The binder covers a surface of a DUF1653 domain-containing protein from Rhodoferax that comprises the N-terminal loop, a leucine-rich pair of strands with the loop between them, and the edge of a helix. The binder itself is a helical miniprotein of 94 residues. All structures and binding effects described here are computed, and however plausible they seem, none has been measured.

Target sequence: MPPIPLNPDQCKPGVQLRHYKGGLYTVVGTCLIEATLELGVLYKPLQGDKQDTVWMRPLADMQEMVSTENGTVPRFVVIAEAE

Starting binder sequence: SKREFRKLVKRIASKKSRKKFGKLFEIVAEAVESSSKKAKRKLRRELAKLFKKYSLEDQVIFIAYLRQLARELGGGVGNIRRIYADLARSLLPH

This is the structural model for those sequences.
């Protein structure tokens, strides 16, 4: 499927992401950031082992537009939805 | 404007989300369009009342939508920013 935006309803386990620099990741869960009640997205490398570090970013940070040589693009996009 | 807000909601939210949050989105759309301070205050109270009926998970998802919509909507975003700030504050654990 073509890449789609990482919007709030896509923040669930099994969704696959591509970082604008090319890295591939999978969403493993979400959290509530207590200080702000922002949605936090928990993710790890797509082809990592089960001991890989789980990273967290606020959804808004993952949606930020970044300037690249190929134009302004979202930091992350969805490349596969959860089943 | 109300029209621009509705277009953005349709673009960024799935059909499932638009169905689940439909009434909430419409109250925000009306608040964005209103020029009356009194009408805006009434709409925000109505929104808060309906919002409380949602699960915490859905409440956080809805606030995330409002943050995104405020970011992407031009002019008049102050109404939306005020709304999600008020809703988010209402969820603070203390």
């Amino acid at each position: 499927m073509p890449p789609i935006p990482l919007n709030p309803d896509q923040c669930k386990p099994g969704v696959q992401l591509r970082h604008y620099k090319g890295g591939l990741y999978t969403v493993v869960g979400t959290c509530l950031i207590e200080a702000t009640l922002e949605l936090g997205v928990l993710y790890k490398p797509l082809q990592g082992d089960k001991q890989d570090t789980v990273w967290m970013r606020p959804l808004a940070d993952m949606q930020e537009m970044v300037s690249t040589e190929n134009g302004t693009v979202p930091r992350f996009v969805v490349i596969a939805e959860a089943e | 404007s109300k029209r621009e807000f509705r277009k953005l909601v349709k673009r960024i939210a799935s059909k499932k989300s638009r169905k689940k949050f439909g009434k909430l989105f419409e109250i925000v759309a009306e608040a964005v369009e209103s020029s009356s301070k009194k009408a805006k205050r009434k709409l925000r109270r109505e929104l808060a009342k309906l919002f409380k009926k949602y699960s915490l998970e859905d409440q956080v998802i809805f606030i995330a939508y409002l943050r995104q919509l405020a970011r992407e909507l031009g002019g008049g975003v102050g109404n939306i920013r005020r709304i999600y700030a008020d809703l988010a504050r209402s969820l603070l654990p203390h």

Substitutions always refer to the binder. Each variant is built on and compared with the incumbent, the best design so far, which is initially the starting binder.

## Variant 1: position 12

The substitution p.Ile12Leu alters a residue in helix 1 whose backbone hydrogen-bonds to target Asn7. Against the incumbent, predicted binding is equivalent, and the change is not kept. Leucine preserves the bond, as might be expected of a main-chain interaction, and binder Leu91 gains contact with target Leu32 without evident benefit.

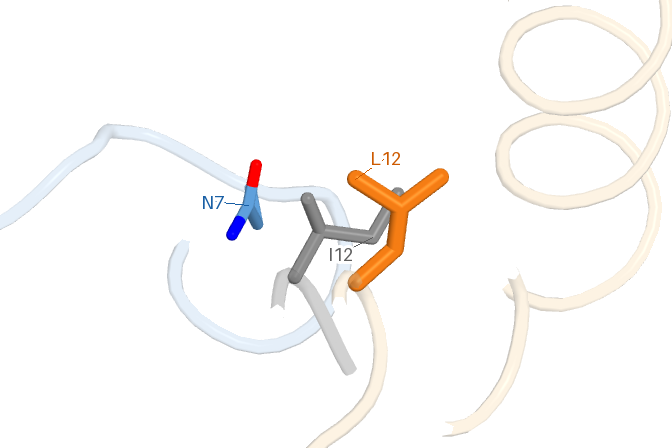
The substitution p.Ile12Leu beside target Asn7, with the old side chain in gray, the new one in orange and target residues in blue. The close-ups each come from a single predicted structure, whose polar contacts are dashed; a bond that most other predictions lack is treated as absent in the text.

## Variant 2: positions 61 and 93

Here p.Ile61Val shortens a helix 4 residue that grazes target Pro8, and p.Pro93Ile replaces a tail residue that grazes target Glu34. This variant is predicted to bind worse and is set aside. It cannot be placed reliably on the target, so neither substitution can be singled out.

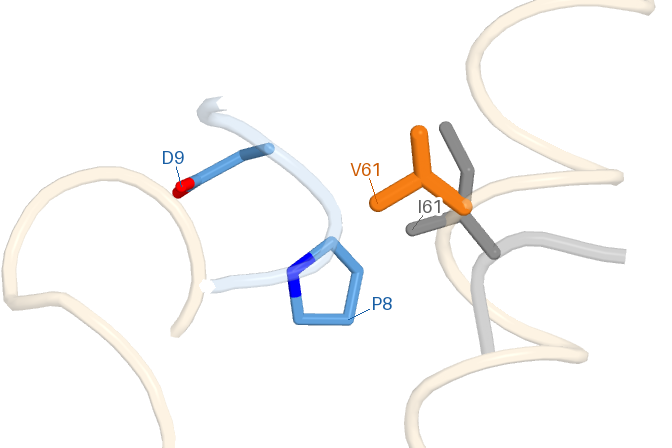
The substitution p.Ile61Val with target Pro8 and Asp9.

## Variant 3: position 91

Binder Leu91, in helix 5, rests against target Leu37. With p.Leu91Met, computed binding comes out about equal to that of the incumbent, which stays. Methionine gives up Leu37 and only brushes target Leu32, suggesting that the original contact contributes little.

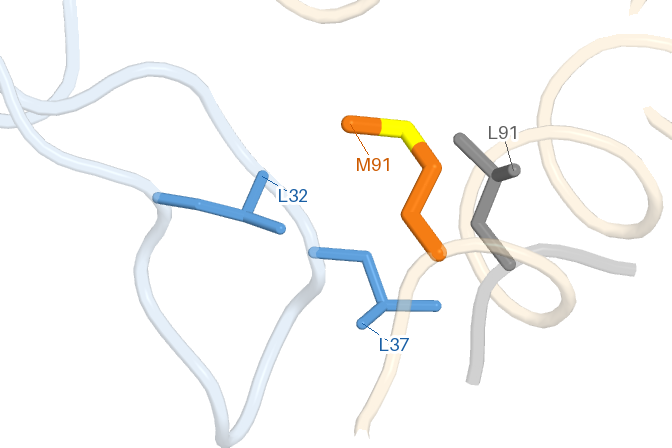
The substitution p.Leu91Met with target Leu32 and Leu37.

## Variant 4: positions 12 and 64

This variant combines p.Ile12Glu, at the backbone bond to target Asn7, with p.Ala64Ser, where helix 4 meets target Pro8. Introducing them leaves predicted affinity essentially unchanged, and neither is kept. Glu12 retains the bond, while Ser64 touches target Pro8 and Leu39.

Elsewhere, binder Ile61 and Leu91 gain contact with target Asp9 and Leu32, respectively. Binder Ser14, however, loses its backbone bond to Asp9, and binder Lys16 approaches the similarly charged target Lys12. These gains and losses may cancel.

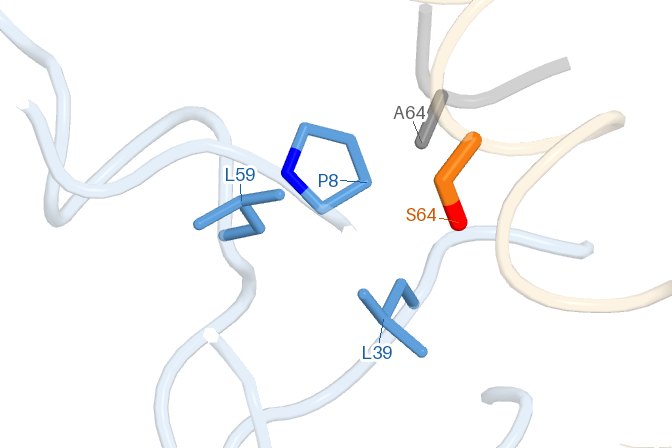
The substitution p.Ala64Ser with target Pro8, Leu39 and Leu59.

## Variant 5: position 65

The substitution p.Tyr65Phe removes the hydroxyl from a helix 4 residue that lies against target Pro8 and hydrogen-bonds to target Asp9. By the model's reckoning, the variant is a stronger binder, and it becomes the incumbent.

Phenylalanine lies against both Pro8 and Asp9, and binder Ser17 also settles against Asp9. Aromatic rings pair well with proline, and the hydroxyl may have been dispensable because binder Ser14 and Ser17 already offer the aspartate polar partners.

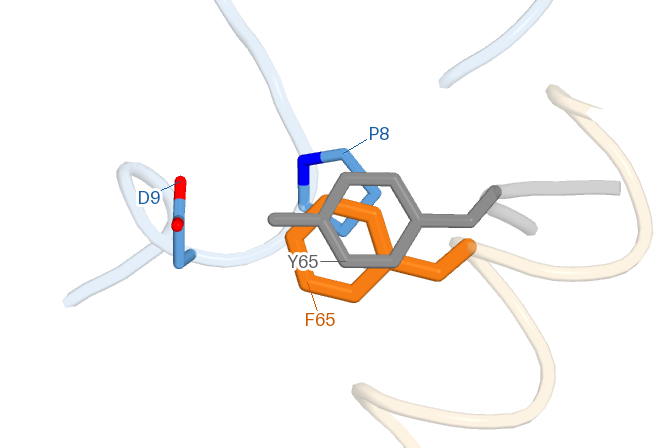
The substitution p.Tyr65Phe with target Pro8 and Asp9.

## Variant 6: position 12

The substitution p.Ile12Val trims a carbon from the residue whose backbone binds target Asn7. Relative to the incumbent, predicted binding is weaker, and the variant is set aside. The hydrogen bond survives, so the contacts do not explain the decline.

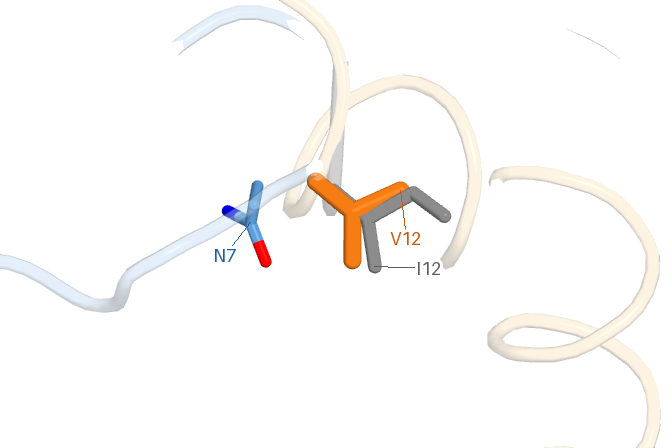
The substitution p.Ile12Val with target Asn7.

## Variant 7: positions 12 and 81

Here p.Ile12Val, at the Asn7 contact, is paired with p.Arg81Val, at a helix 5 position with no lasting target contact. The pair is predicted to bind better, and both substitutions enter the incumbent.

Val12 keeps its backbone bond and Val81 remains off the interface, but the binder shifts on the target. Binder Arg11, Ser14 and Leu56 gain packing with target Ile4, Asp9 and Leu32, respectively. Binder Ile61 and Ala64 leave target Pro8, and binder Ser17 loses its packing with Asp9. Because p.Ile12Val alone is unfavorable, the comparison points to p.Arg81Val, perhaps acting through the shift, although its effect without Val12 is untested.

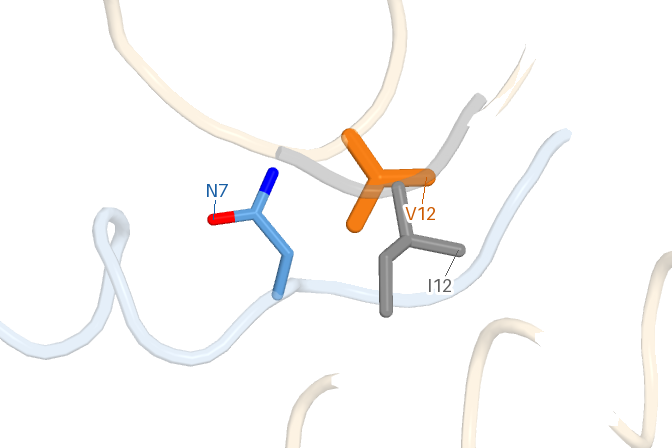
The substitution p.Ile12Val, in the paired variant, with target Asn7.

## Variant 8: positions 68 and 71

The substitutions p.Gln68Asn and p.Arg71Ile both fall in helix 4. Gln68 lies against target Asn7 and hydrogen-bonds to the Pro5 backbone and Gln63, while Arg71 both touches and hydrogen-bonds to Gln63. With these changes, modelled binding comes out far weaker, and the incumbent stands.

No dependable arrangement of the complex emerges. Asparagine may be too short to bridge the same partners, and an isoleucine side chain cannot hydrogen-bond, but the two effects cannot be separated.

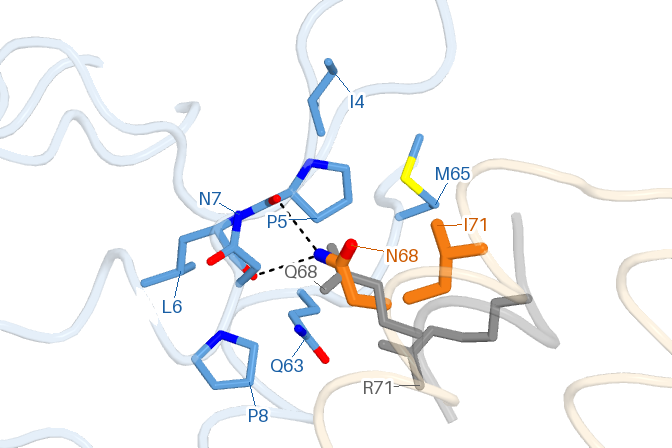
The substitutions p.Gln68Asn and p.Arg71Ile with target Ile4 through Pro8, Gln63 and Met65.

## Variant 9: positions 59 and 62

The substitutions p.Gln59Lys and p.Phe62Leu alter helix 4 residues that make no consistent contact with the target. Introducing them increases predicted affinity, and both are carried forward.

Neither new side chain engages the target, but the binder's terminal His94 now hydrogen-bonds to the backbone of target Glu34 and rests against Leu37. An indirect adjustment of the tail is plausible, though it cannot be assigned to either substitution.

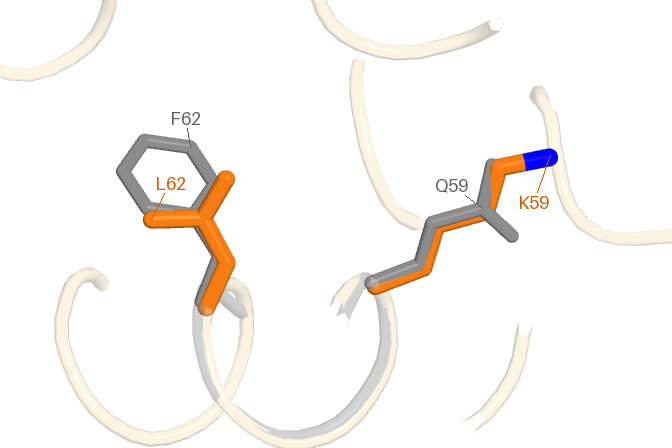
The substitutions p.Gln59Lys and p.Phe62Leu, with no target residue near enough to draw.

## Variant 10: position 8

The substitution p.Leu8Phe enlarges a helix 1 residue that only skims target Ile4. In the model, this variant is a much weaker binder than the incumbent and is dropped. Its placement on the target is uncertain. The rigid ring may crowd either the target's N-terminal loop or the binder's own helices.

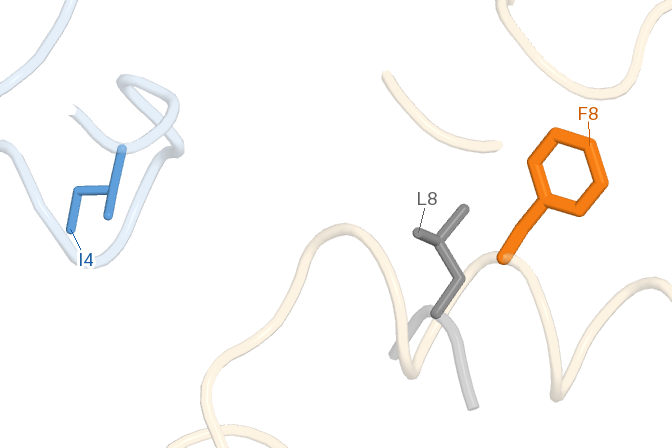
The substitution p.Leu8Phe with target Ile4.

## Variant 11: positions 21 and 86

Here p.Phe21Tyr in helix 2 accompanies p.Asp86Glu in helix 5, both at positions without a stable target contact. Compared with the incumbent, predicted binding is weaker, and neither is kept.

The new residues also stay clear of the target. Binder Gln68 nevertheless loses its bond to target Gln63, and binder His94 releases target Glu34 and Leu37, suggesting an effect transmitted through the fold.

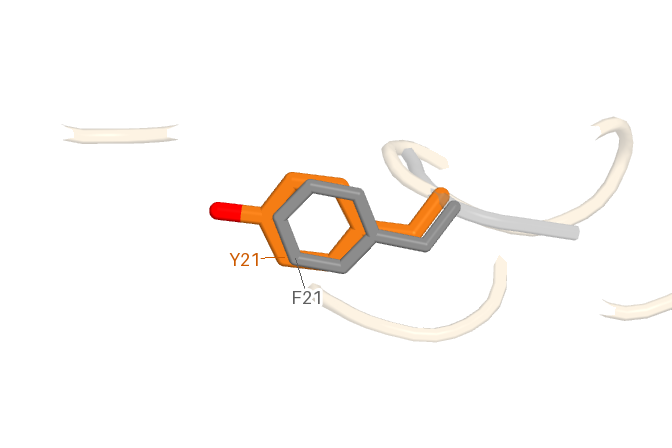
The substitution p.Phe21Tyr, with no target residue near enough to draw.

## Variant 12: positions 34 and 86

This variant pairs p.Asp86Glu with p.Ser34Thr, in a binder loop; neither original residue steadily touches the target. It is expected to bind about as well as the incumbent, which remains.

The replacements make no steady contact either, and binder His94 again releases target Glu34 and Leu37, so that loss alone need not be costly. The decline in variant 11 therefore more probably reflects p.Phe21Tyr, unless Thr34 compensates here.

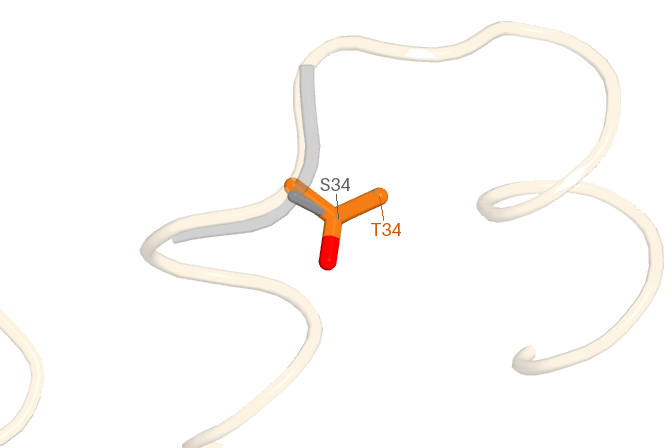
The substitution p.Ser34Thr, with no target residue near enough to draw.

## Variant 13: position 11

Binder Arg11, in helix 1, lies against target Ile4. With p.Arg11Tyr, computed binding comes out far weaker, and the incumbent is retained. Tyrosine contacts target Met1 instead. Arginine's flexible hydrocarbon stem probably fits along Ile4 in a way the ring cannot, and the chain terminus may be a poor substitute.

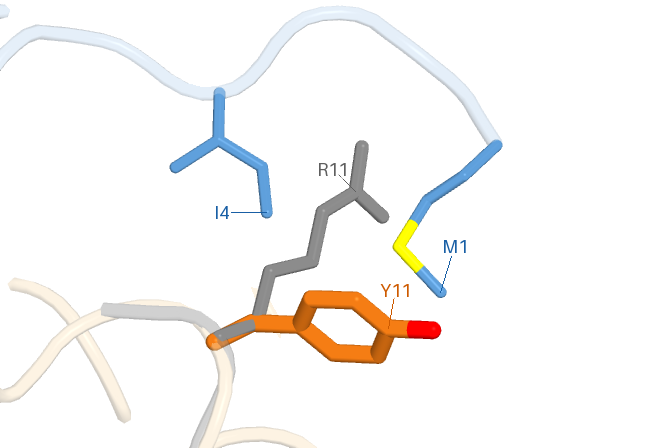
The substitution p.Arg11Tyr with target Met1 and Ile4.

## Variant 14: positions 12 and 68

The substitution p.Val12Gln replaces a residue that touches target Ile4 and binds Asn7 through its backbone, while p.Gln68Arg alters the link to target Pro5, Asn7 and Gln63. Introducing both sharply decreases predicted affinity, and they are discarded.

The complex has no trustworthy geometry. Arginine is longer than glutamine and cannot accept hydrogen bonds through its side chain, but a polar residue beside Ile4 could also contribute.

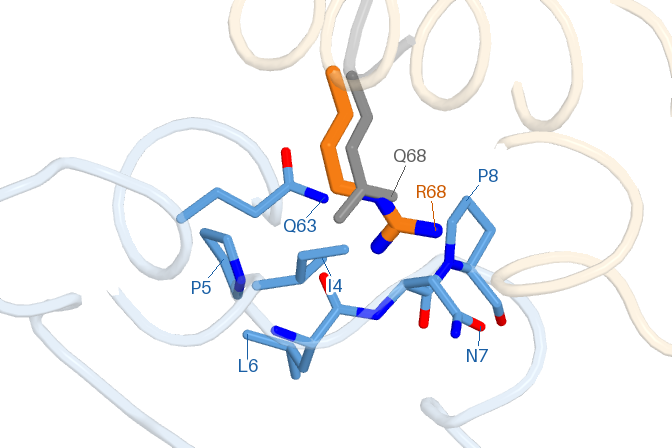
The substitution p.Gln68Arg, laid onto the incumbent's pose, with target Ile4 through Pro8 and Gln63.

## Variant 15: positions 12 and 68

The same positions, with the same initial contacts, receive p.Val12Tyr and p.Gln68Ala. The model rates this variant a far weaker binder, and the incumbent stays.

Tyr12 lies against target Pro5 and Asn7, without the backbone bond or the Ile4 contact. Ala68 scarcely reaches target Leu6, Asn7 and Gln63. Binder Arg11, Ser14 and Leu56 also lose their packing with target Ile4, Asp9 and Leu32. The lost hydrogen bonds probably matter, though neither substitution is isolated.

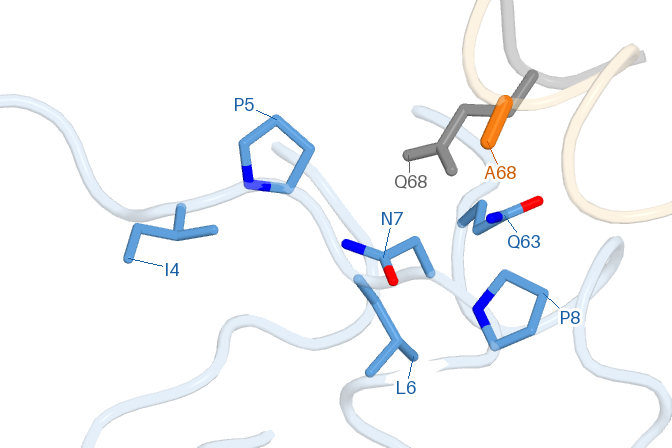
The substitution p.Gln68Ala with target Ile4 through Pro8 and Gln63.

## Variant 16: positions 72 and 93

Here p.Glu72Gln neutralizes a helix 4 residue that touches target Ile4, and p.Pro93Phe replaces a tail residue lying against target Leu37. Against the incumbent, predicted binding is much weaker, and both are rejected.

Phe93 keeps the Leu37 contact, but Gln72 merely grazes target Pro5. Binder Val60 leaves target Leu37 and Glu38, and binder Ser14 loses packing with Asp9. These losses apparently outweigh the contact gained between binder Ala64 and target Pro8 and a bond between binder Gln68 and target Asn7. Either substitution could be responsible.

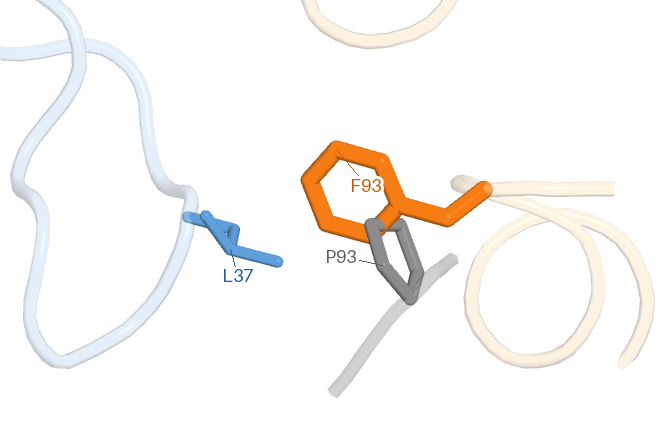
The substitution p.Pro93Phe with target Leu37.

## Variant 17: position 57

The substitution p.Glu57Asp shortens a helix 4 residue that lightly touches target Leu32. The variant is predicted to bind worse and is not kept. Aspartate retains that marginal contact, while binder His94 loses its bond to the target Glu34 backbone. Since variant 12 tolerates that loss, the contacts offer no full explanation; aspartate's lower helix propensity may contribute.

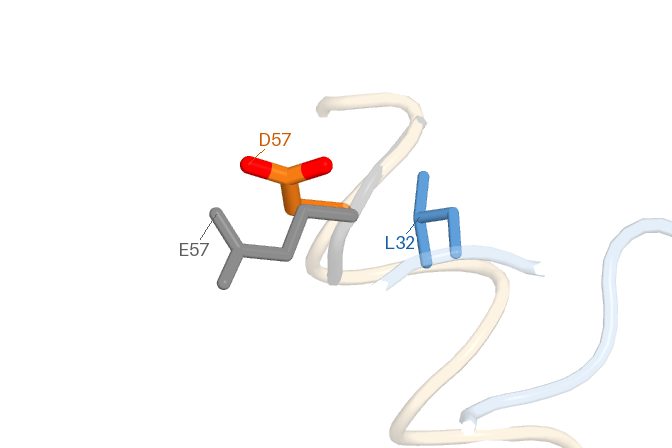
The substitution p.Glu57Asp with target Leu32.

## The resulting design

The best design overall is variant 9, which carries p.Ile12Val, p.Gln59Lys, p.Phe62Leu, p.Tyr65Phe and p.Arg81Val. It is predicted to bind far better than the starting binder, with a confidently modelled interface.

Final binder sequence: SKREFRKLVKRVASKKSRKKFGKLFEIVAEAVESSSKKAKRKLRRELAKLFKKYSLEDKVILIAFLRQLARELGGGVGNIVRIYADLARSLLPH

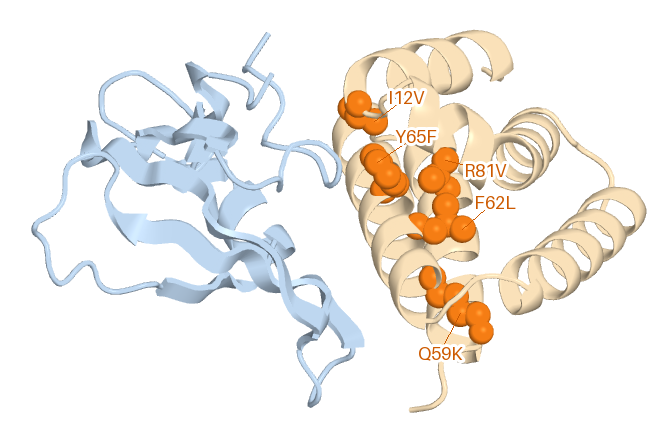
The final complex, with the target in pale blue, the binder in pale orange and side chains that differ from the start as orange spheres.

## What the target asks of a binder

Along the target's N-terminal loop, the predictions favor binder Arg11, Val12 and Glu72 around Ile4, with the backbone of position 12 bonded to Asn7. Valine is favored there only in the company of Val81. Target Pro8 and Asp9 suit phenylalanine at binder position 65, with small hydroxyl side chains at 14 and 17 bonding to the aspartate. Binder Gln68 and Arg71 provide long polar side chains for target Gln63, and Gln68 also reaches the Pro5 backbone. Every variant that replaces Gln68 is predicted to be far weaker, although each carries a second change.

On the strands, the modelled interface relies on nonpolar side chains: binder Leu56 and Val60 at target Leu32, and Val60, Leu92 and Pro93 at Leu37. Binder Arg89 and His94 add bonds to the backbone of target Thr36 and Glu34, the latter apparently dispensable.

The predictions argue against aromatic rings at binder positions 8 and 11, aspartate at 57 and, less certainly, tyrosine at 21 or the loss of Pro93. They also favor attention to positions off the interface, since the retained Lys59, Leu62 and Val81 have no steady contact with the target.